The starting design is a 92-residue minibinder that lays a short strand and three helices against its target, the bacterial addiction module toxin RelE.

Target sequence: MKWRIDFSINAYKFIEKQNVKDKVIGELRKLILKLKGDSINVNLKKLEGEWKGYYRLRKGKIRIIFEINTGKKVLYVERVDFRGNVYK

Starting binder sequence: DDVYVSALYELMEKSPRFYRLMEKLARKFKKVKRRLRTLEQMREYMKLTREFYIESKDKVDELVEKGASLEKIMKEVEKIHRKYLKKIRKLV

Predicted starting complex, target first:
Amino acid sequence: MKWRIDFSINAYKFIEKQNVKDKVIGELRKLILKLKGDSINVNLKKLEGEWKGYYRLRKGKIRIIFEINTGKKVLYVERVDFRGNVYK
Amino acid sequence: DDVYVSALYELMEKSPRFYRLMEKLARKFKKVKRRLRTLEQMREYMKLTREFYIESKDKVDELVEKGASLEKIMKEVEKIHRKYLKKIRKLV
């Protein structure tokens, strides 16, 4: 069964506005290969506090905040932003 | 390499009408989000909204595969949204 990448509306808006679809999907694909047992390194961090249960991938200035549902094989992308662009 | 993006995402790209529906439905959730007061309420809200999107994407994939009309797809997504909005409103 294939893995599906799902996006919140806010993540979708950022991806389309910044034209970073290929970069975001590319990093998530690398994570899926790692989850399947490939020896691939990704910049992954488990989040705490408000984001407990979520993970962060980072590629350059791009941050991807998402959840992993292994039962349904879904990566749910909650937020995408640029590092340092959180304010204003 | 077996990775795909949901038909819902593609439909938002192709149909401004569908995109506006999804944006409207998200705004209805956001109105309730503004009333949340505890971390536990926020976590449950995020869980429910996540479940809405996953269930909606599963349904849209099914309907697109069956050749359903845009109107049918929109109606089914709205039905799922009503179910989750009811649950989300109970948080406050």
């Amino acid at each position: 069964m294939k893995w599906r990448i799902d996006f919140s509306i806010n993540a979708y808006k950022f991806i389309e506005k910044q034209n970073v679809k290929d970069k975001v999907i590319g990093e998530l694909r690398k994570l899926i290969l790692k989850l399947k047992g490939d020896s691939i390194n990704v910049n992954l961090k488990k989040l705490e506090g408000e984001w407990k249960g979520y993970y962060r991938l980072r590629k350059g200035k791009i941050r991807i905040i998402f959840e992993i549902n292994t039962g349904k094989k879904v990566l749910y992308v909650e937020r995408v932003d640029f590092r340092g662009n959180v304010y204003k | 390499d077996d990775v795909y993006v949901s038909a819902l995402y593609e439909l938002m790209e192709k149909s401004p009408r569908f995109y506006r529906l999804m944006e409207k439905l998200a705004r209805k959730f956001k109105k309730v989000k503004r009333r949340l007061r505890t971390l536990e309420q926020m976590r449950e809200y995020m869980k429910l909204t996540r479940e809405f999107y996953i269930e909606s994407k599963d349904k849209v994939d099914e309907l697109v595969e069956k050749g359903a009309s845009l109107e049918k797809i929109m109606k089914e997504v709205e039905k799922i949204h009503r179910k989750y909005l009811k649950k989300i409103r109970k948080l406050v």

The binder's strand pairs with the target's backbone at W3 and I5. Helices 1 and 2 meet the target helix bearing Y12 and K13, while helix 3 runs from the target's loop around E50 across its sheet to R4. All structures and effects described here are computational predictions, untested by experiment.

Round 1 makes L39F in helix 3, and predicted affinity is essentially unchanged. Leucine rests against the target's E50, whereas the phenylalanine cannot be placed reliably, so the contacts offer no explanation. The starting design remains the running best.

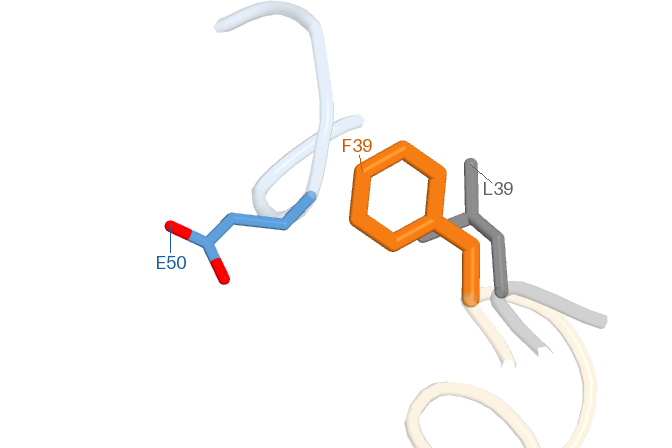
L39F is shown beside target E50, with the old side chain in gray, the new one in orange and the target in blue. Here and below, any dashes link polar atoms that lie close in one sampled model; some don't hold up in repeat predictions, and the text doesn't count them.

Round 2 combines Y19V in helix 2 with M42K in helix 3, and predicted affinity increases. The tyrosine lies against target I9, Y12 and K13, while the smaller valine only grazes I9 and Y12. Methionine has no steady partner, but lysine forms a salt bridge with target E50. Binder M12 also gains a backbone hydrogen bond to target Y12, and binder Y53 meets target S8. The new charge pair plausibly helps, though neither edit is tested alone. Both enter the running best.

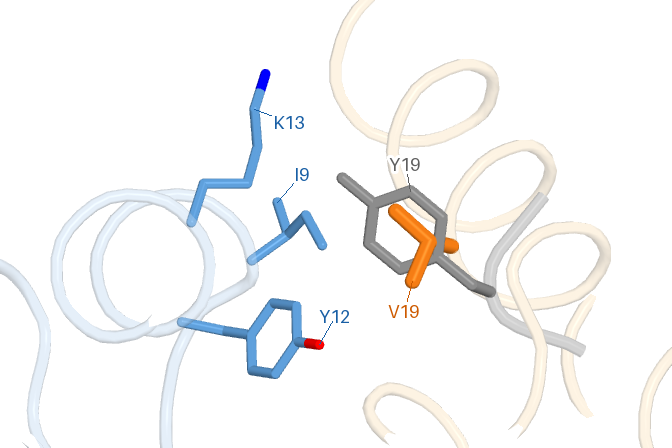
Y19V is shown with target I9, Y12 and K13.

With M12E in helix 1, round 3 decreases predicted affinity. Methionine packs against the target's Y12, and the glutamate has no well-defined position. An aromatic ring probably suits a flexible nonpolar neighbor better than a carboxylate, which is costly to remove from water. M12 stays.

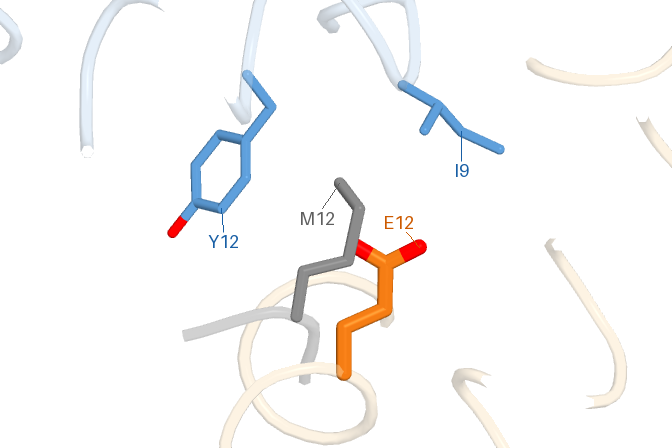
M12E appears alongside target I9 and Y12.

Round 4 brings M46L to helix 3 and an increase in predicted affinity. Methionine touches target W51 and Y54, while leucine keeps only W51. Along the same helix, binder Y53 gains a hydrogen bond to the backbone of target I9, and binder K57 loses its bond to the backbone of target F7 and moves against target R4. The contacts give no clear reason for the gain, although a less flexible side chain may settle more easily on the tryptophan. L46 is carried forward.

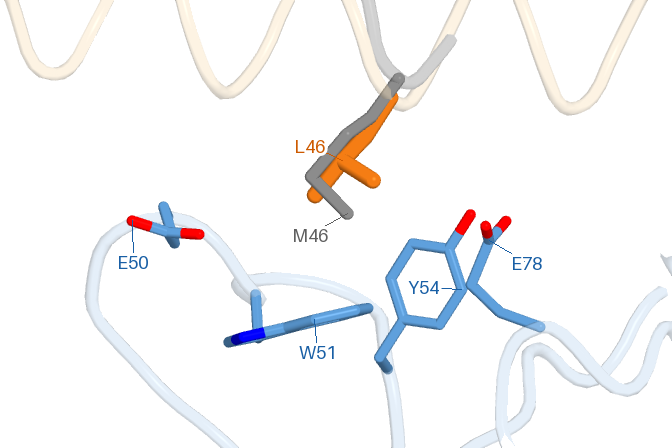
M46L is drawn among target E50, W51, Y54 and E78.

In round 5, Y9F in helix 1 decreases predicted affinity. Both rings sit against target F7, Y12 and K21, and phenylalanine also reaches I15. Removing the hydroxyl, however, removes a hydrogen bond to target E16, and binder V5 loses touch with target I25. The added nonpolar contact apparently fails to cover these losses, and the tyrosine is kept.

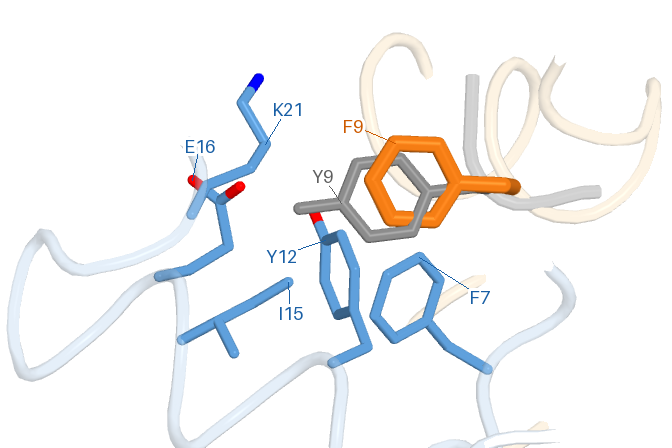
Target F7, Y12, I15, E16 and K21 surround Y9F.

Round 6 pairs Y9D with E13Y in helix 1, and predicted affinity decreases sharply. Aspartate gives up the ring's packing and hydrogen bond and puts a negative charge near the target's D6. At binder position 13, a salt bridge to target K21 gives way to a tyrosine that merely brushes target Y12. Lost packing and poorer charge matching could both contribute, even though the old glutamate's repulsion with target E16 is gone. Neither edit is kept.

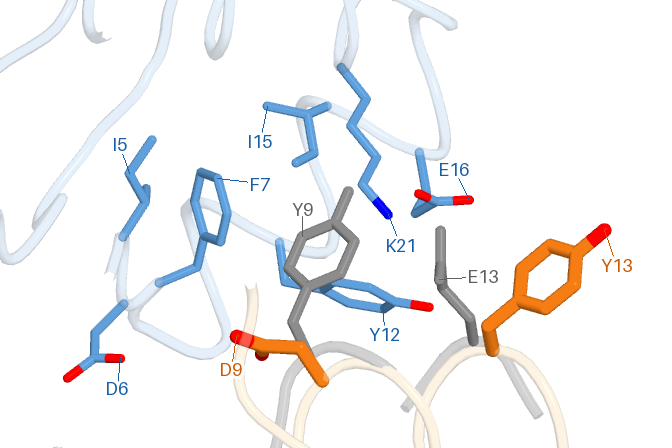
Y9D and E13Y are shown with target residues including D6, F7, Y12, E16 and K21.

Round 7 tries L39E, which decreases predicted affinity. In the running best, this leucine lies against G49 and E50 of the target loop, and glutamate hardly reaches either. Nearby, binder R43 loses its hold on target G49 and K52. An acid beside the acidic E50 may unsettle this part of helix 3, a problem the neutral phenylalanine would not pose. Leucine remains.

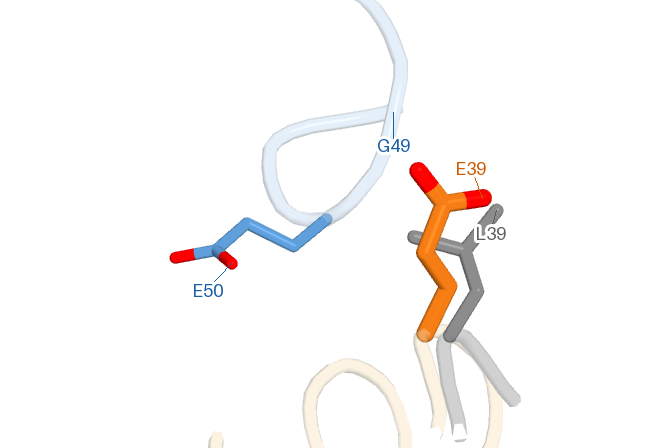
L39E is shown next to target G49 and E50.

K42R and L46K come together in helix 3 in round 8, and the result is a decrease in predicted affinity. Arginine at 42 leans on target E50 just as lysine does. Lysine at 46 keeps leucine's contact with target W51 and adds a salt bridge to E50. That bridge may not repay the cost of placing a charge against tryptophan, but the two effects cannot be separated. Both edits are dropped.

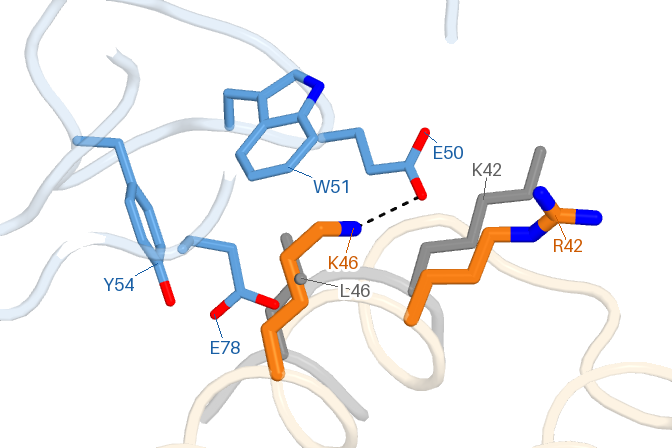
L46K and K42R appear with target E50, W51, Y54 and E78.

Round 9 makes E13S in helix 1 and R43K in helix 3, with a large decrease in predicted affinity. The glutamate pairs with target K21 and touches Y12, while the arginine hydrogen-bonds to the backbone of target G49 and lies along E50 and K52. Neither replacement can be positioned with confidence, so the loss of these polar anchors is only a likely explanation. The running best stands.

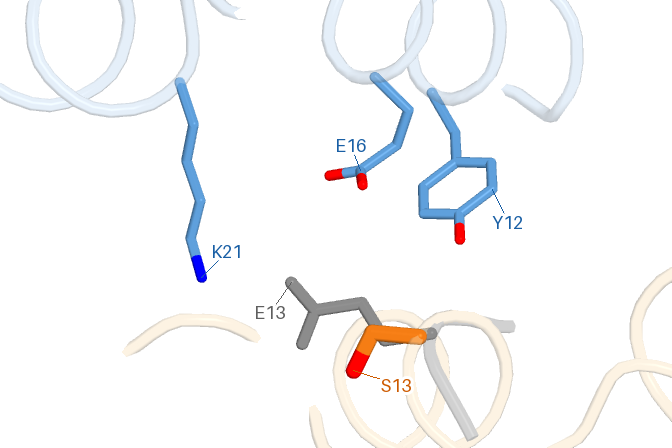
E13S is drawn with target Y12, E16 and K21.

In round 10, D1E at the binder's tip and Y4L in its strand together decrease predicted affinity. Glutamate fails to keep aspartate's salt bridge with target R29. Leucine preserves the backbone bonds to target W3 and I5 and the contacts with K2 and R4, but lacks tyrosine's packing against W3. Either loss could matter, even with the strand pairing intact, and neither edit is retained.

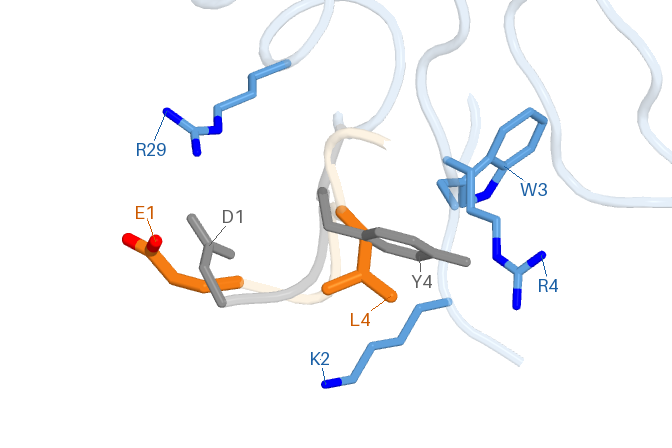
Y4L and D1E are shown near target K2, W3, R4 and R29.

Round 11 takes R43K alone, and predicted affinity decreases. Lysine only skims target G49, without arginine's hydrogen bond there or its packing along E50 and K52. Binder L39 also slips off that glycine. Since the charge is unchanged, arginine's reach and broad hydrogen-bonding group seem to be what count, and it stays. The milder decrease than in round 9 suggests that E13S adds harm there.

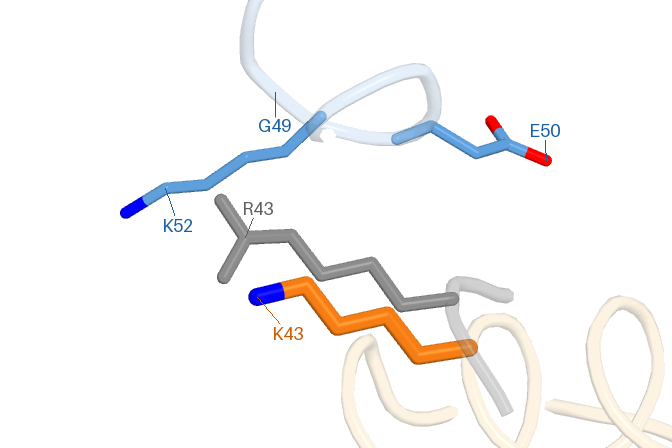
R43K is pictured beside target G49, E50 and K52.

Y9N, in round 12, also decreases predicted affinity. Asparagine makes only glancing contact with target I5, F7 and Y12, and it does not reproduce tyrosine's hydrogen bond to E16. A small polar group is apparently no substitute for a ring that spans this surface, so binder Y9 remains.

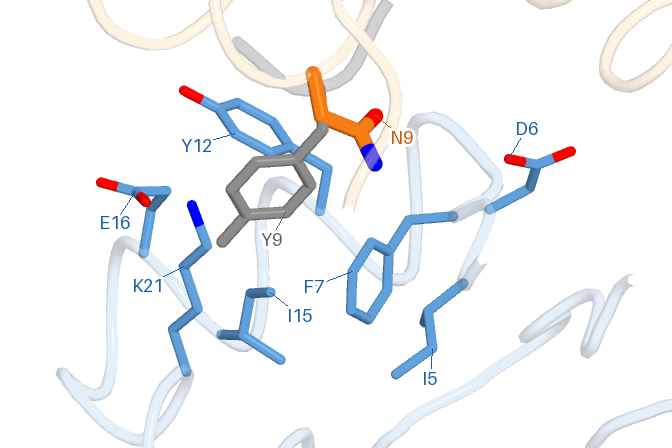
Y9N is shown among target residues including I5, F7, Y12 and E16.

Round 13 joins V5D in the strand to Y9I in helix 1, and predicted affinity decreases steeply. The valine rests on target I25 and the tyrosine on target F7, Y12 and K21, but the placement of both new residues is uncertain. Bringing a charge to a nonpolar patch while removing the neighboring ring probably disrupts the whole region. Both edits are discarded.

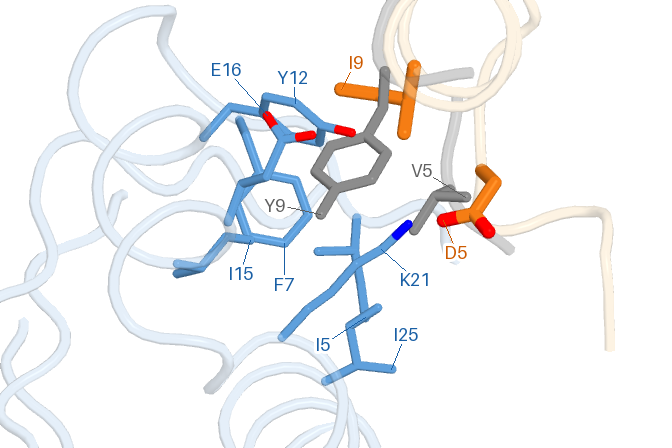
Y9I and V5D appear with target residues including F7, Y12, K21 and I25.

Round 14 introduces Y53W in helix 3, giving a decrease in predicted affinity. Tyrosine contacts target S8 and Y76 and hydrogen-bonds to the backbone of I9. Tryptophan keeps Y76 and leans on I9, but loses both S8 and the hydrogen bond. Tyrosine's shape and hydroxyl appear to fit this site better than a larger ring, and it is kept.

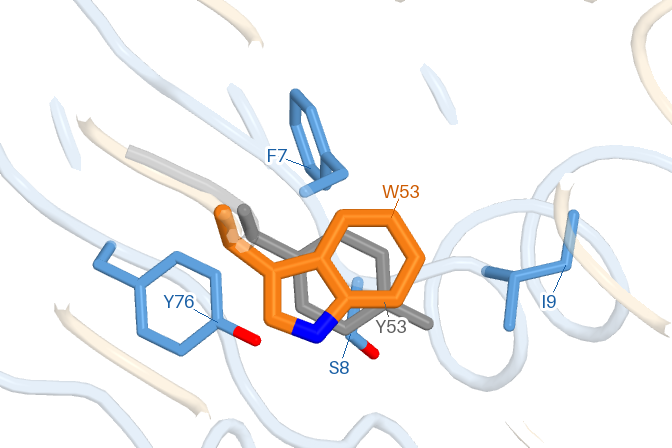
Y53W is drawn with target F7, S8, I9 and Y76.

When round 15 makes V3A in the strand and R50K in helix 3, predicted affinity decreases. Valine touches target I5 and I32; alanine loses I32, although it picks up W3 and a backbone hydrogen bond to R29. Lysine keeps arginine's contacts with target E67 and Y76 and forms a salt bridge with E67. Poorer filling near I32 is a plausible cause, but the shorter lysine may share the blame. Neither is carried forward.

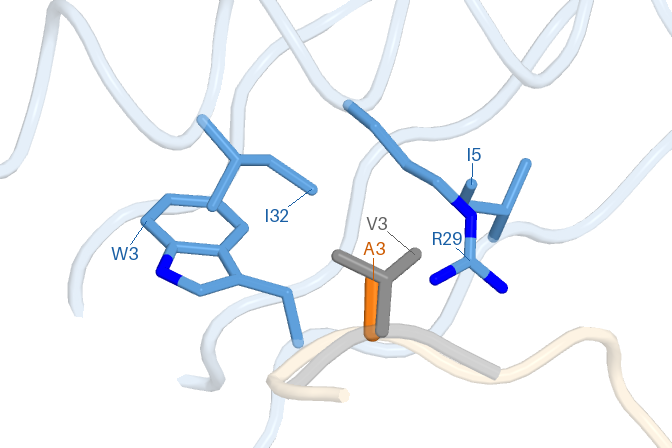
Target W3, I5, R29 and I32 are shown around V3A.

Round 16 places R43Y and D58N in helix 3, and predicted affinity decreases greatly. Tyrosine loses arginine's bond to the backbone of target G49 and scarcely meets K52. The neutral asparagine gives up aspartate's salt bridge with target R4 and finds no steady partner. The helix probably loosens at two well-separated sites, and the running best is unchanged.

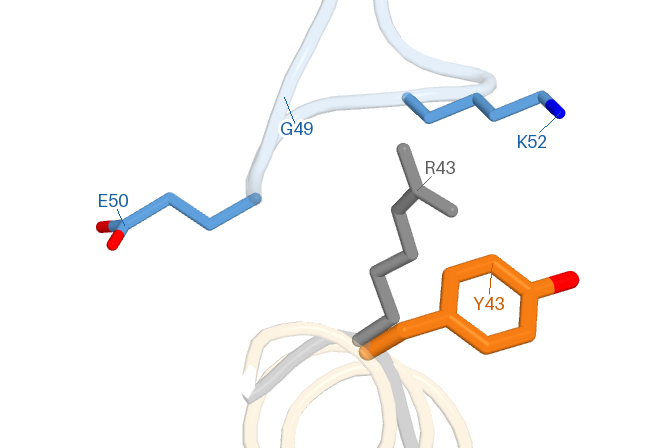
R43Y is shown with target G49, E50 and K52.

Round 17 makes K57A in helix 3, and predicted affinity increases greatly. Lysine lies against target R4 and D6, with its positive charge close to the arginine's. Alanine makes little contact with either, while binder V3, V5 and L46 gain contacts with target R29, F7 and E78, respectively. Relief of repulsion and crowding is the likely reason, so a side chain can touch the target and still be a liability. A57 joins the running best.

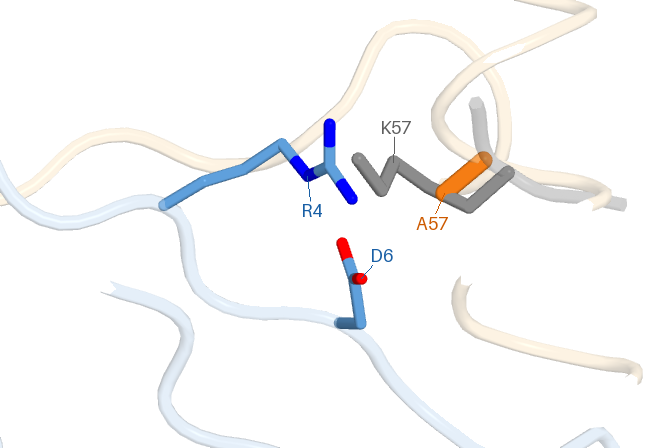
K57A is shown beside target R4 and D6.

The best design overall carries Y19V, M42K, M46L and K57A, and its predicted affinity is far above that of the start.

Final binder sequence: DDVYVSALYELMEKSPRFVRLMEKLARKFKKVKRRLRTLEQKREYLKLTREFYIESADKVDELVEKGASLEKIMKEVEKIHRKYLKKIRKLV

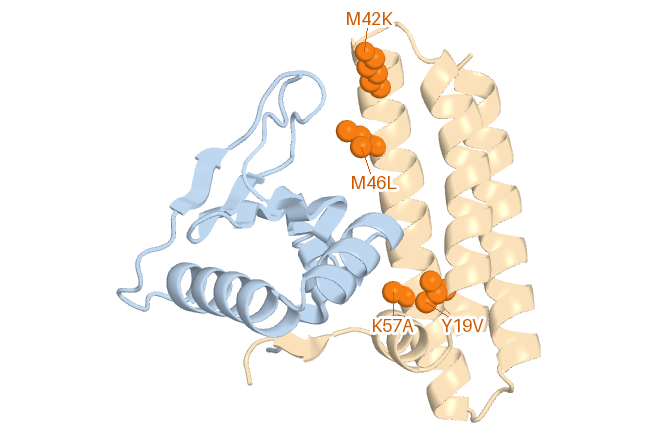
The whole final complex shows the target in pale blue, the binder in pale orange and the side chains that differ from the start as orange spheres.

Against RelE, the predictions favor a binder strand paired with target W3 and I5, carrying aromatic Y4 between nonpolar V3 and V5, which cover target I32 and I25. These preferences rest on paired edits. In helix 1, single edits support tyrosine at 9 against target F7 and Y12, although its hydrogen bond to E16 is absent from the final model, and nonpolar methionine at 12. Binder E13 supplies an acid for target K21.

Along helix 3, the predictions favor a nonpolar residue at 39, arginine at 43 for the backbone of target G49, leucine at 46 on target W51, and tyrosine at 53 between target S8 and Y76. Lysine at 42, near target E50, is favored together with valine at 19 in helix 2. Around target R4, the preferred arrangement is a small neutral residue at 57 beside the binder's acids D58 and D61. The things to avoid are like charges facing target R4 or E50, charged groups on the aromatic and nonpolar patches, and seemingly conservative swaps that give up a well-placed hydrogen bond.